# Fitting a nanobody to a Nostoc tetratricopeptide repeat protein

A phenylalanine ring stands out on the helical surface of this target, a tetratricopeptide repeat protein from an unclassified Nostoc. Around it lies a mix of hydrophobic, polar and charged side chains.

Target sequence: MNCLGIIYADKGDVDEAIALFNQSLEITERIGDVQTKAATLYQLGRIYANKGEVDRAIALYNKSLEIEERIGNVQGKAATLHQLGILYANKGEVD

Starting nanobody (VHH): QVQLVESGGGLVQAGGSLRLSCAASGSVSDLNIMGWYRQAPGKERELVAAITVGTGTAYYADSVKGRFTISRDNAKNTVYLQMNSLKPEDTAVYYCAAFDFEDVRRYWGQGTQVTVSS

Backbone model:
């Protein structure tokens, strides 16, 4: 599977991933590179979903989705909606 | 894996110029962001300039705007920091950074010292 952030076996790897994408988010916000920002938000969403932080993952995915819709990124939008669907299905099962 | 090799640091008089280079090697096709950070004694490491590899769009910290220019040579996977009108306050160790979204890793150079004397 070629999904970033889905499987991290080591806490150091997860910490590095969070640091990478948080710093990337800061840079892309300051640059105004909305395409890279949307990709960064999506990857952060994947990381927090894998950690079980569902509300935080949903917030990050929604931010990415807003950008993807605005710039017409159909493939990115579809991937983000797929991940949101998984989170909502899992949330309903826990309830 | 990515290795970053910095060069171009040194001692320069205030008002002078230096050009830093950072050559990236290894699995460089997947780098997304490259940039320069600096750390002065007793201070935290701070972002100086960054460039996204895809768009080539650059960011500059307010303290260096108009004096520093970041650029990238795609053919050599090298980023440059042209530092003009240098001030003693620019004295720091300068670190090259490369962010790789596929490897999910930040890469750092070992740093190059820039010292600006009055």
């Amino acid at each position: 599977m070629n999904c970033l952030g889905i499987i991290y076996a080591d806490k150091g790897d997860v910490d590095e991933a969070i640091a990478l994408f948080n710093q990337s988010l800061e840079i892309t916000e300051r640059i105004g590179d909305v395409q890279t920002k949307a990709a960064t938000l999506y990857q952060l969403g994947r990381i927090y979903a894998n950690k079980g932080e569902v509300d935080r993952a949903i917030a990050l995915y929604n931010k990415s989705l807003e950008i993807e819709e605005r710039i017409g990124n159909v493939q990115g939008k579809a991937a983000t909606l797929h991940q949101l669907g998984i989170l909502y299905a899992n949330k309903g099962e826990v309830d | 894996q990515v290795q970053l090799v910095e060069s171009g640091g040194g001692l320069v008089q205030a008002g002078g110029s230096l050009r830093l280079s950072c050559a990236a090697s290894g699995s460089v096709s997947d780098l997304n962001i490259m940039g320069w950070y600096r750390q002065a004694p007793g201070k935290e490491r701070e972002l100086v300039a960054a460039i996204t590899v895809g768009t080539g769009t650059a960011y500059y910290a307010d303290s260096v705007k108009g004096r520093f220019t970041i650029s990238r040579d795609n053919a050599k996977n090298t980023v440059y920091l042209q530092m003009n009108s240098l001030k003693p306050e620019d004295t720091a160790v300068y670190y090259c950074a490369a962010f790789d979204f596929e490897d999910v890793r930040r890469y750092w150079g070992q740093g190059t010292q820039v010292t600006v004397s009055s």

All structures and binding changes here are computed predictions, not laboratory observations. Numbering runs sequentially along each chain and follows no antibody scheme.

Initially, the binder's CDR3 loop covers target L20 and F21, its CDR2 meets target I27, R30, I31 and D33, and its CDR1 touches target S24 and I27.

## 1. T55H+F101L+R105H

Does T55H+F101L+R105H give better affinity than the starting design has?

Result: No, predicted affinity is far poorer. Originally, binder T55 hydrogen-bonds to target D33, binder F101 rests against target L20, F21, S24 and T36, and binder R105 forms a salt bridge with target D13. Histidine, usually uncharged, may replace neither polar partner well, but the mutant has no reliable pose in which to check this.

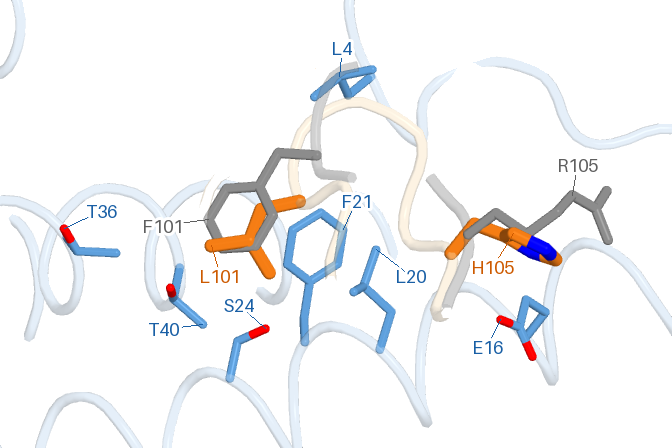
F101L and R105H are laid onto the earlier pose near target L20, F21 and T36, with old side chains gray, new ones orange and target residues blue. The close-ups each come from a single predicted structure, whose polar contacts are dashed; some don't hold up in repeat predictions, and the text doesn't count them.

## 2. T52I+R106K

T52I+R106K: keep or toss, binding-wise?

Result: Toss; modelled binding worsens sharply. In CDR2, T52 makes a hydrogen bond to target D33 that an isoleucine side chain cannot. In CDR3, R106 pairs with target E16 and hydrogen-bonds to target Q23; lysine keeps the charge but has fewer hydrogen-bond donors. Either change could explain why the mutant cannot be placed with confidence.

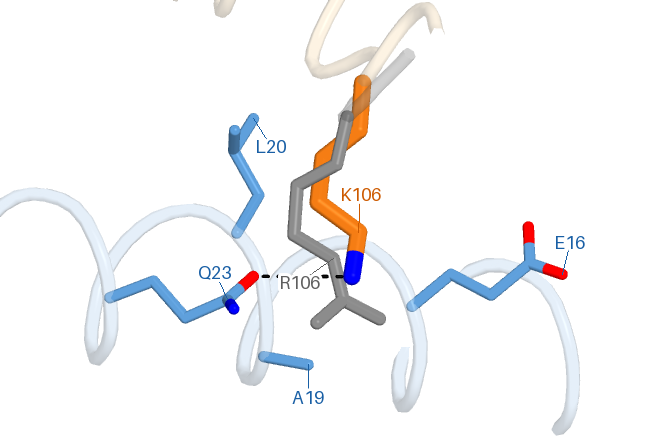
R106K is shown with target E16, A19, L20 and Q23.

## 3. Y59E+F101I

What happens to binding in the Y59E+F101I mutant?

Result: It is predicted to go down steeply, and the bound arrangement becomes uncertain. Y59 in CDR2 lies against target R30 and I31 and hydrogen-bonds to that arginine. Glutamate offers a complementary charge, but removing the rings at binder positions 59 and 101 may cost more than it returns.

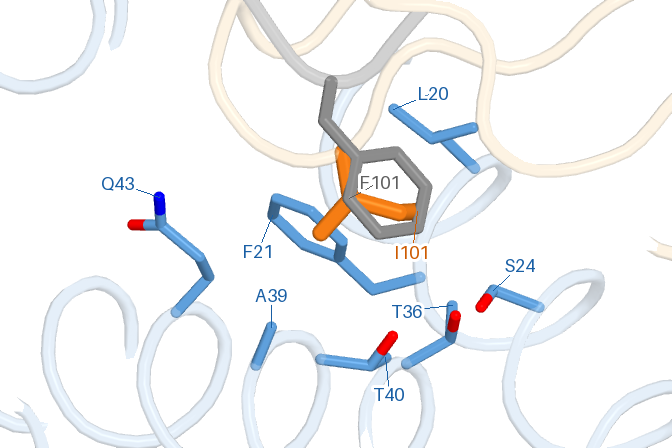
F101I is shown among target L20, F21, S24 and T36.

## 4. G54M+T57S+V104A

Does G54M+T57S+V104A improve on the starting design's affinity?

Result: Yes, predicted affinity is far better, making this the best design so far. In CDR2, M54 reaches target Q35, where glycine had no steady contact, while S57 only grazes target I31 and D33, looser than threonine's fit against the isoleucine. In CDR3, A104 keeps valine's contacts with target Y8, A17 and F21 but gives up L20. Added packing from methionine or relief of crowding by alanine could help, though neither is tested alone.

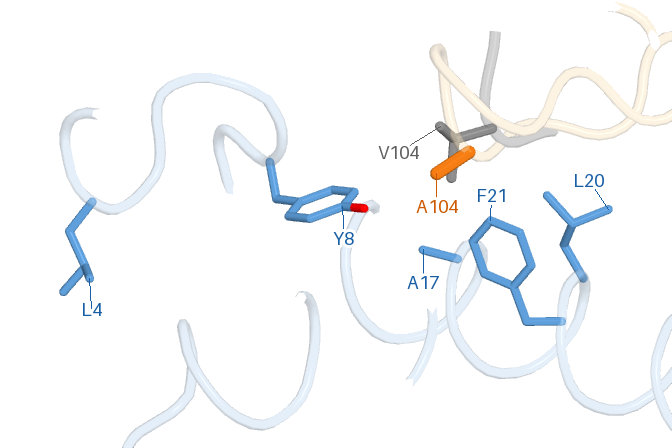
V104A is shown with target Y8, A17, L20 and F21.

## 5. T52K+F101I+R105M

T52K+F101I+R105M: keep or toss?

Result: Toss; computed binding is much worse, with no dependable pose. Binder R105 now only brushes target L20, so it seems to have little to lose. Likelier costs are the hydrogen bond from binder T52 to target D33 and the fit of binder F101 among target F21, S24, T36, A39 and T40.

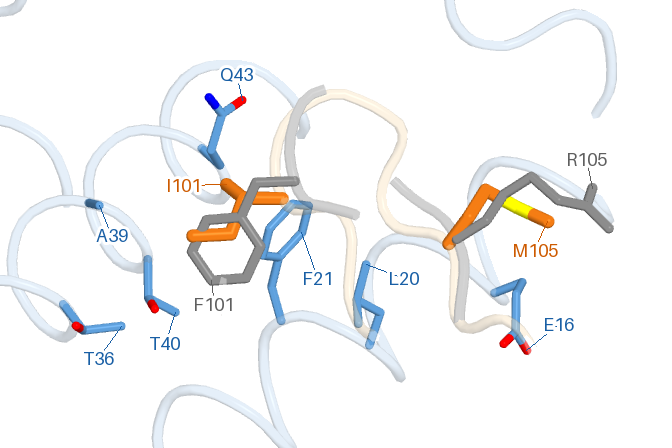
F101I and R105M are overlaid on the earlier pose near target L20, F21 and T36.

## 6. S57G+F99A+R105Q

What happens to binding with S57G+F99A+R105Q?

Result: It is expected to stay put, and the mutations are not kept. F99 in CDR3 covers target L20, Q23, S24 and I27, whereas alanine scarcely reaches L20. Binder positions 57 and 105 remain marginal. Binder A104 also loses target A17, and binder R106 its salt bridge to target E16. The contacts do not explain why these losses cost so little.

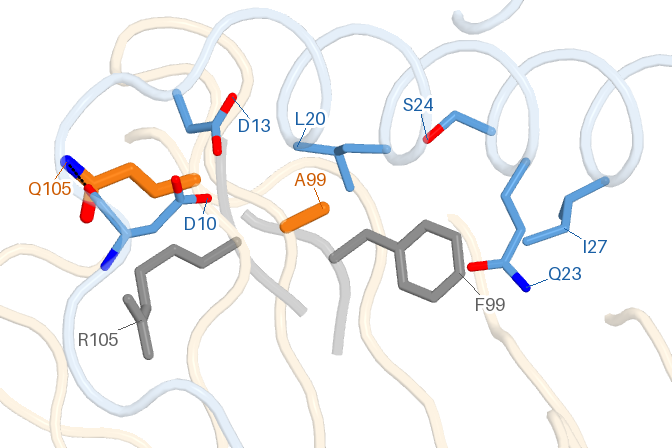
F99A and R105Q are shown with target D13, L20, Q23, S24 and I27.

## 7. A58P+F101Q

Does A58P+F101Q give better affinity than the best design so far?

Result: No, modelled affinity is far poorer, and no trustworthy pose emerges. Binder A58 hardly meets target I31, but proline could constrain the CDR2 backbone. Glutamine at binder position 101 replaces a hydrophobic ring beside target F21 and T36 with a polar amide. The two effects cannot be separated here.

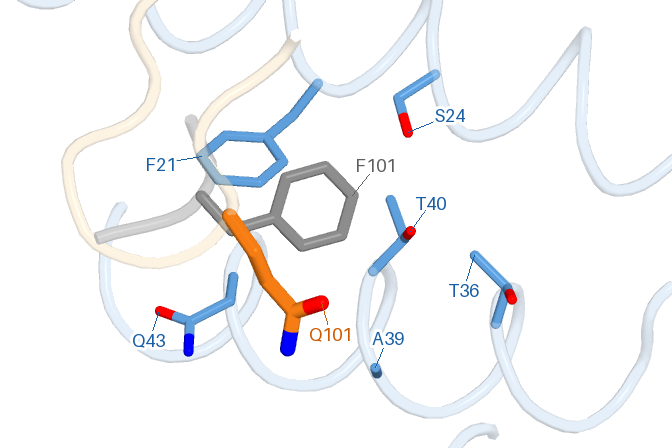
F101Q is shown with target F21, T36, A39 and Q43.

## 8. A104K+R105Q

A104K+R105Q: keep or toss, for binding?

Result: Toss; predicted binding worsens greatly. Binder K104 still meets target A17 and F21 but trades target Y8 for I47, while binder position 105 skims target L20 as before. Since R105Q is tolerated in mutant 6, suspicion falls on placing a long, charged lysine against a hydrophobic patch.

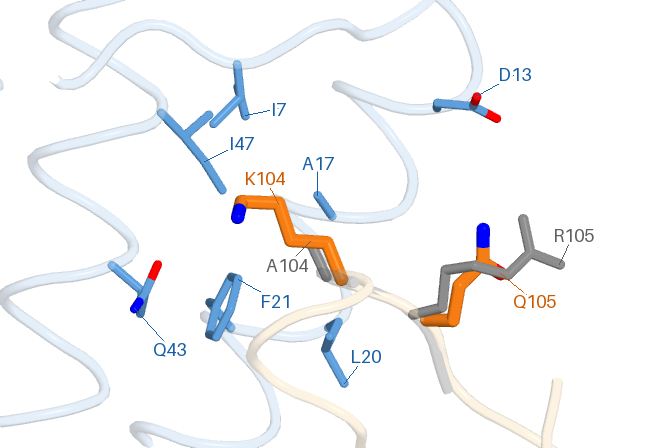
A104K and R105Q are shown with target A17, L20, F21 and I47.

## 9. N32L+F101Q

What happens to binding in the N32L+F101Q mutant?

Result: It is predicted to go up, and both mutations carry forward. In CDR1, L32 settles against target T36, where asparagine had no stable contact. Binder Q101 keeps target F21, gives up the ring's other contacts, including target T36, and hydrogen-bonds to target Q43. Elsewhere, binder Y59 gains target I27 but loses its hydrogen bond to target R30, and binder R106 loses its salt bridge to target E16.

F101Q also appears in mutant 7, so its companions matter. Leucine may cover surface that the ring vacates, or proline may have caused the earlier loss.

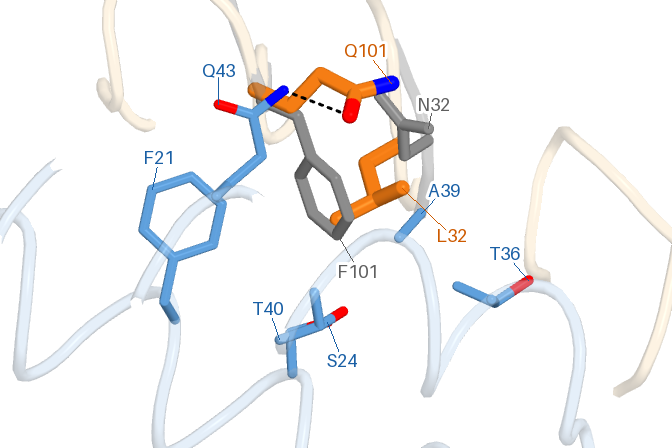
F101Q and N32L are shown with target F21, T36 and Q43.

## 10. L32M+S57L

Does L32M+S57L raise affinity above that of the best design so far?

Result: No, computed affinity is much poorer. Binder M32 still touches target T36, and binder L57, like the serine it replaces, sits against target I31 and D33. Binder Y59 loses target I27. Side-chain shape may matter, but these small contact changes do not account for so large a drop.

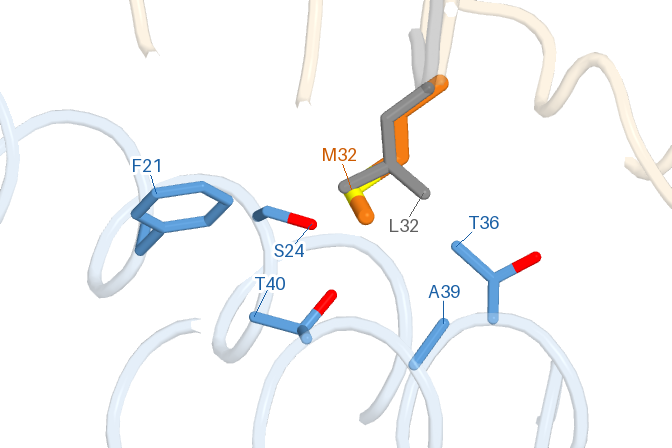
L32M is shown with target F21, S24 and T36.

## 11. F99M+Q101L

F99M+Q101L: keep or toss, binding-wise?

Result: Toss; predicted binding worsens. Binder M99 retains target L20 but exchanges F21 and S24 for Q23. Binder L101 lies against target F21, A39 and Q43, yet its side chain cannot hydrogen-bond. Losing that bond or the packing at position 99 may be the cost, even though binder E102 picks up a hydrogen bond to target Q43.

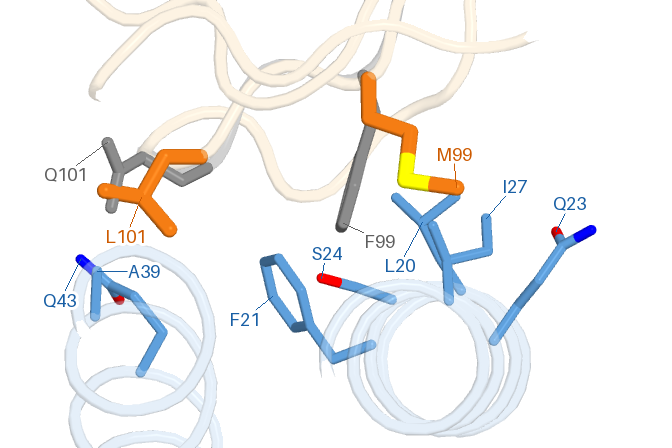
F99M and Q101L are shown with target L20, F21, Q23 and Q43.

## 12. G56N+F99L

What happens to binding with G56N+F99L?

Result: Modelled binding goes up, and this becomes the best design so far. Binder L99 holds target L20 and F21 while releasing S24, and binder A104 loses target A17. Position 56 in CDR2 has no lasting target contact before or after. Leucine may suit the hydrophobic patch, keeping the contact with target F21 that methionine lost, but asparagine could also contribute by restricting the loop.

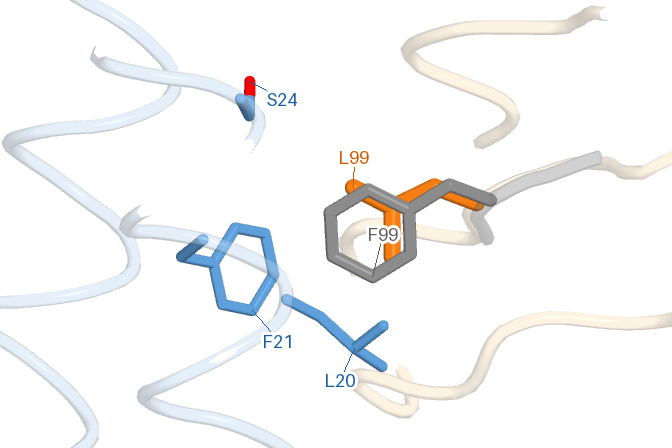
F99L is shown with target L20, F21 and S24.

## 13. M34V+A58P+D103R

Does M34V+A58P+D103R give better affinity than the best design so far?

Result: No, predicted affinity is about equal, so the design stays unchanged. Positions 34 in CDR1 and 103 in CDR3 make no steady target contact in either form. Binder P58 grazes target I31 as alanine does, and binder Y59 regains its hydrogen bond to target R30. Proline is tolerated here, so mutant 7 reflects no general ban on it.

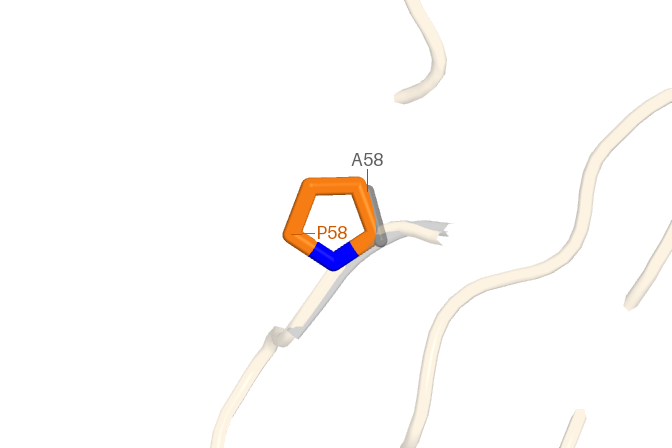
A58P is shown with no target residue near enough to draw.

## 14. S57F+Q101Y+E102R

S57F+Q101Y+E102R: keep or toss?

Result: Toss; computed binding worsens. E102 in CDR3 forms a salt bridge with target R46, whereas arginine merely brushes target Q43. Binder Y101 leaves target F21, though it has a backbone hydrogen bond with target Q43, and binder F57 adds contact with target G32. Putting a positive charge near target R46 is a plausible cause, but the new rings may share responsibility.

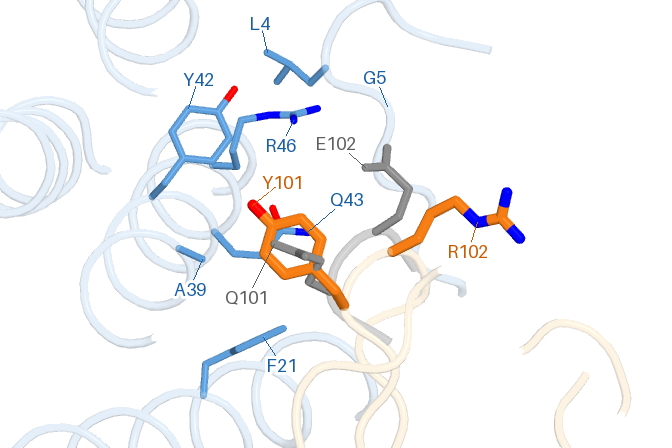
Q101Y and E102R are shown with target F21, A39, Q43 and R46.

## 15. V28T+D30S

What happens to binding in the V28T+D30S mutant?

Result: It is predicted to stay put, and neither mutation is kept. These CDR1 positions lack steady target contacts before and after, which probably explains why adding hydroxyls and removing a charge matters little.

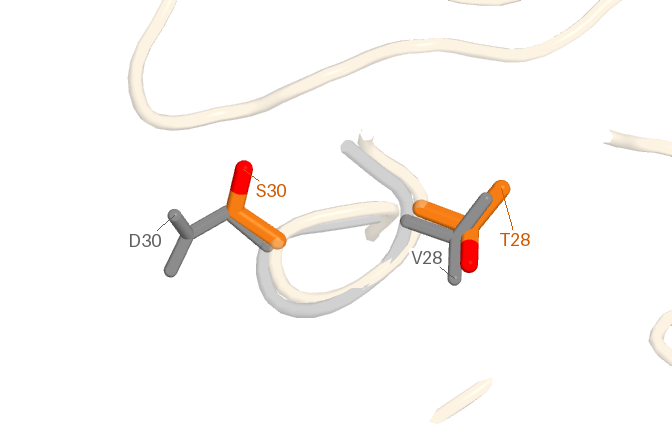
V28T and D30S are shown with no target residue within drawing range.

## 16. S57L+Q101T+R106M

Does S57L+Q101T+R106M improve affinity over the best design so far?

Result: No, modelled affinity is about equal, and the mutant is set aside. Binder T101 stays against target F21 and Q43, and binder M106 against target L20, but the hydrogen bonds to target Q43 and Q23 disappear. Binder L57 keeps target D33 and loses I31.

Those bonds therefore seem dispensable here, which weakens the hydrogen-bond explanation for mutant 11. Tolerance of S57L also points toward L32M in mutant 10, although the backgrounds differ.

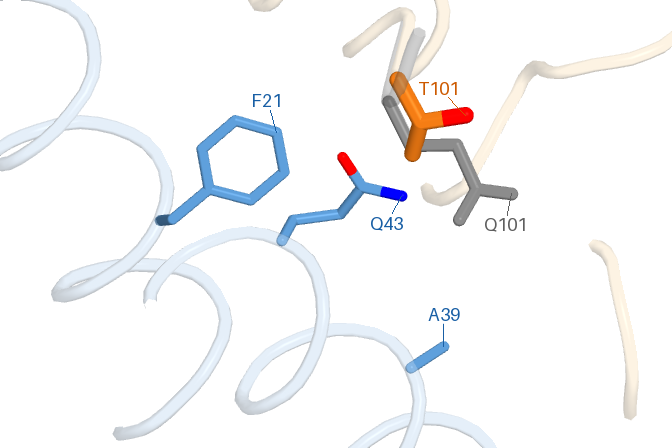
Q101T is shown with target F21, A39 and Q43.

## 17. S57T+A58V+Y59Q

S57T+A58V+Y59Q: keep or toss, for binding?

Result: Toss; predicted binding falls sharply, leaving no reliable pose. Binder Y59 spans target I27, R30 and I31, a surface that glutamine probably covers poorly. Threonine and valine also add branching at binder positions 57 and 58, beside target I31, so the lost ring cannot take sole blame.

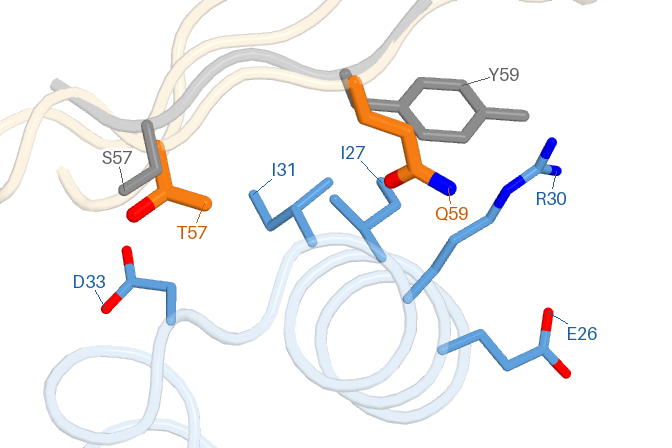
Y59Q and S57T are laid onto the earlier pose near target I27, R30, I31 and D33.

## What this target wants from a binder

The best design overall is mutant 12, which carries N32L+G54M+G56N+T57S+F99L+F101Q+V104A and is predicted to bind far better than the starting nanobody.

Final sequence: QVQLVESGGGLVQAGGSLRLSCAASGSVSDLLIMGWYRQAPGKERELVAAITVMTNSAYYADSVKGRFTISRDNAKNTVYLQMNSLKPEDTAVYYCAALDQEDARRYWGQGTQVTVSS

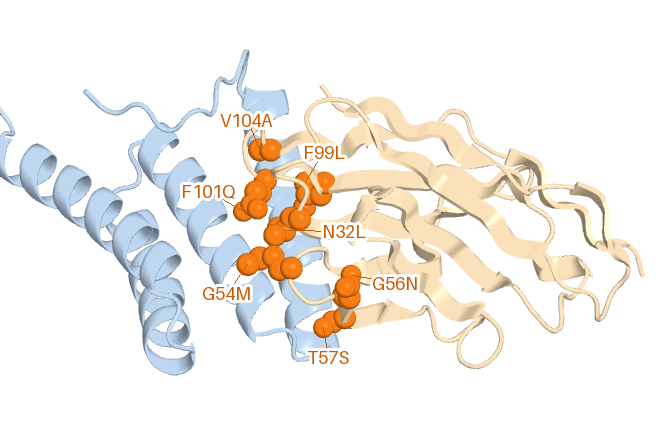
The final complex shows the target in pale blue and the binder in pale orange, with side chains that differ from the start as orange spheres.

The predictions favor compact hydrophobic side chains around target F21: leucines at binder positions 32 and 99, which also reach target T36 and L20 respectively, and alanine at binder position 104. Alongside binder L32, they favor a modest polar residue at 101, with glutamine bonding to target Q43 and threonine tolerated. An acidic residue at binder position 102 complements target R46. Binder R106 covers target L20, as methionine also can.

In CDR2, the favored design keeps the hydroxyls of T52 and T55 on target D33, methionine at 54 against target Q35, a small serine at 57, and the Y59 ring across target I27, R30 and I31. In the binder's framework, Y37 hydrogen-bonds to target Q23 and L47 meets target I27.

The predictions discourage replacing binder T52, T55 or Y59, putting lysine at 104 or methionine at 32, reversing the charge at 102, and using leucine, isoleucine or tyrosine at 101. Every mutant combines mutations, so each of these preferences is an inference that may depend on the neighboring residues.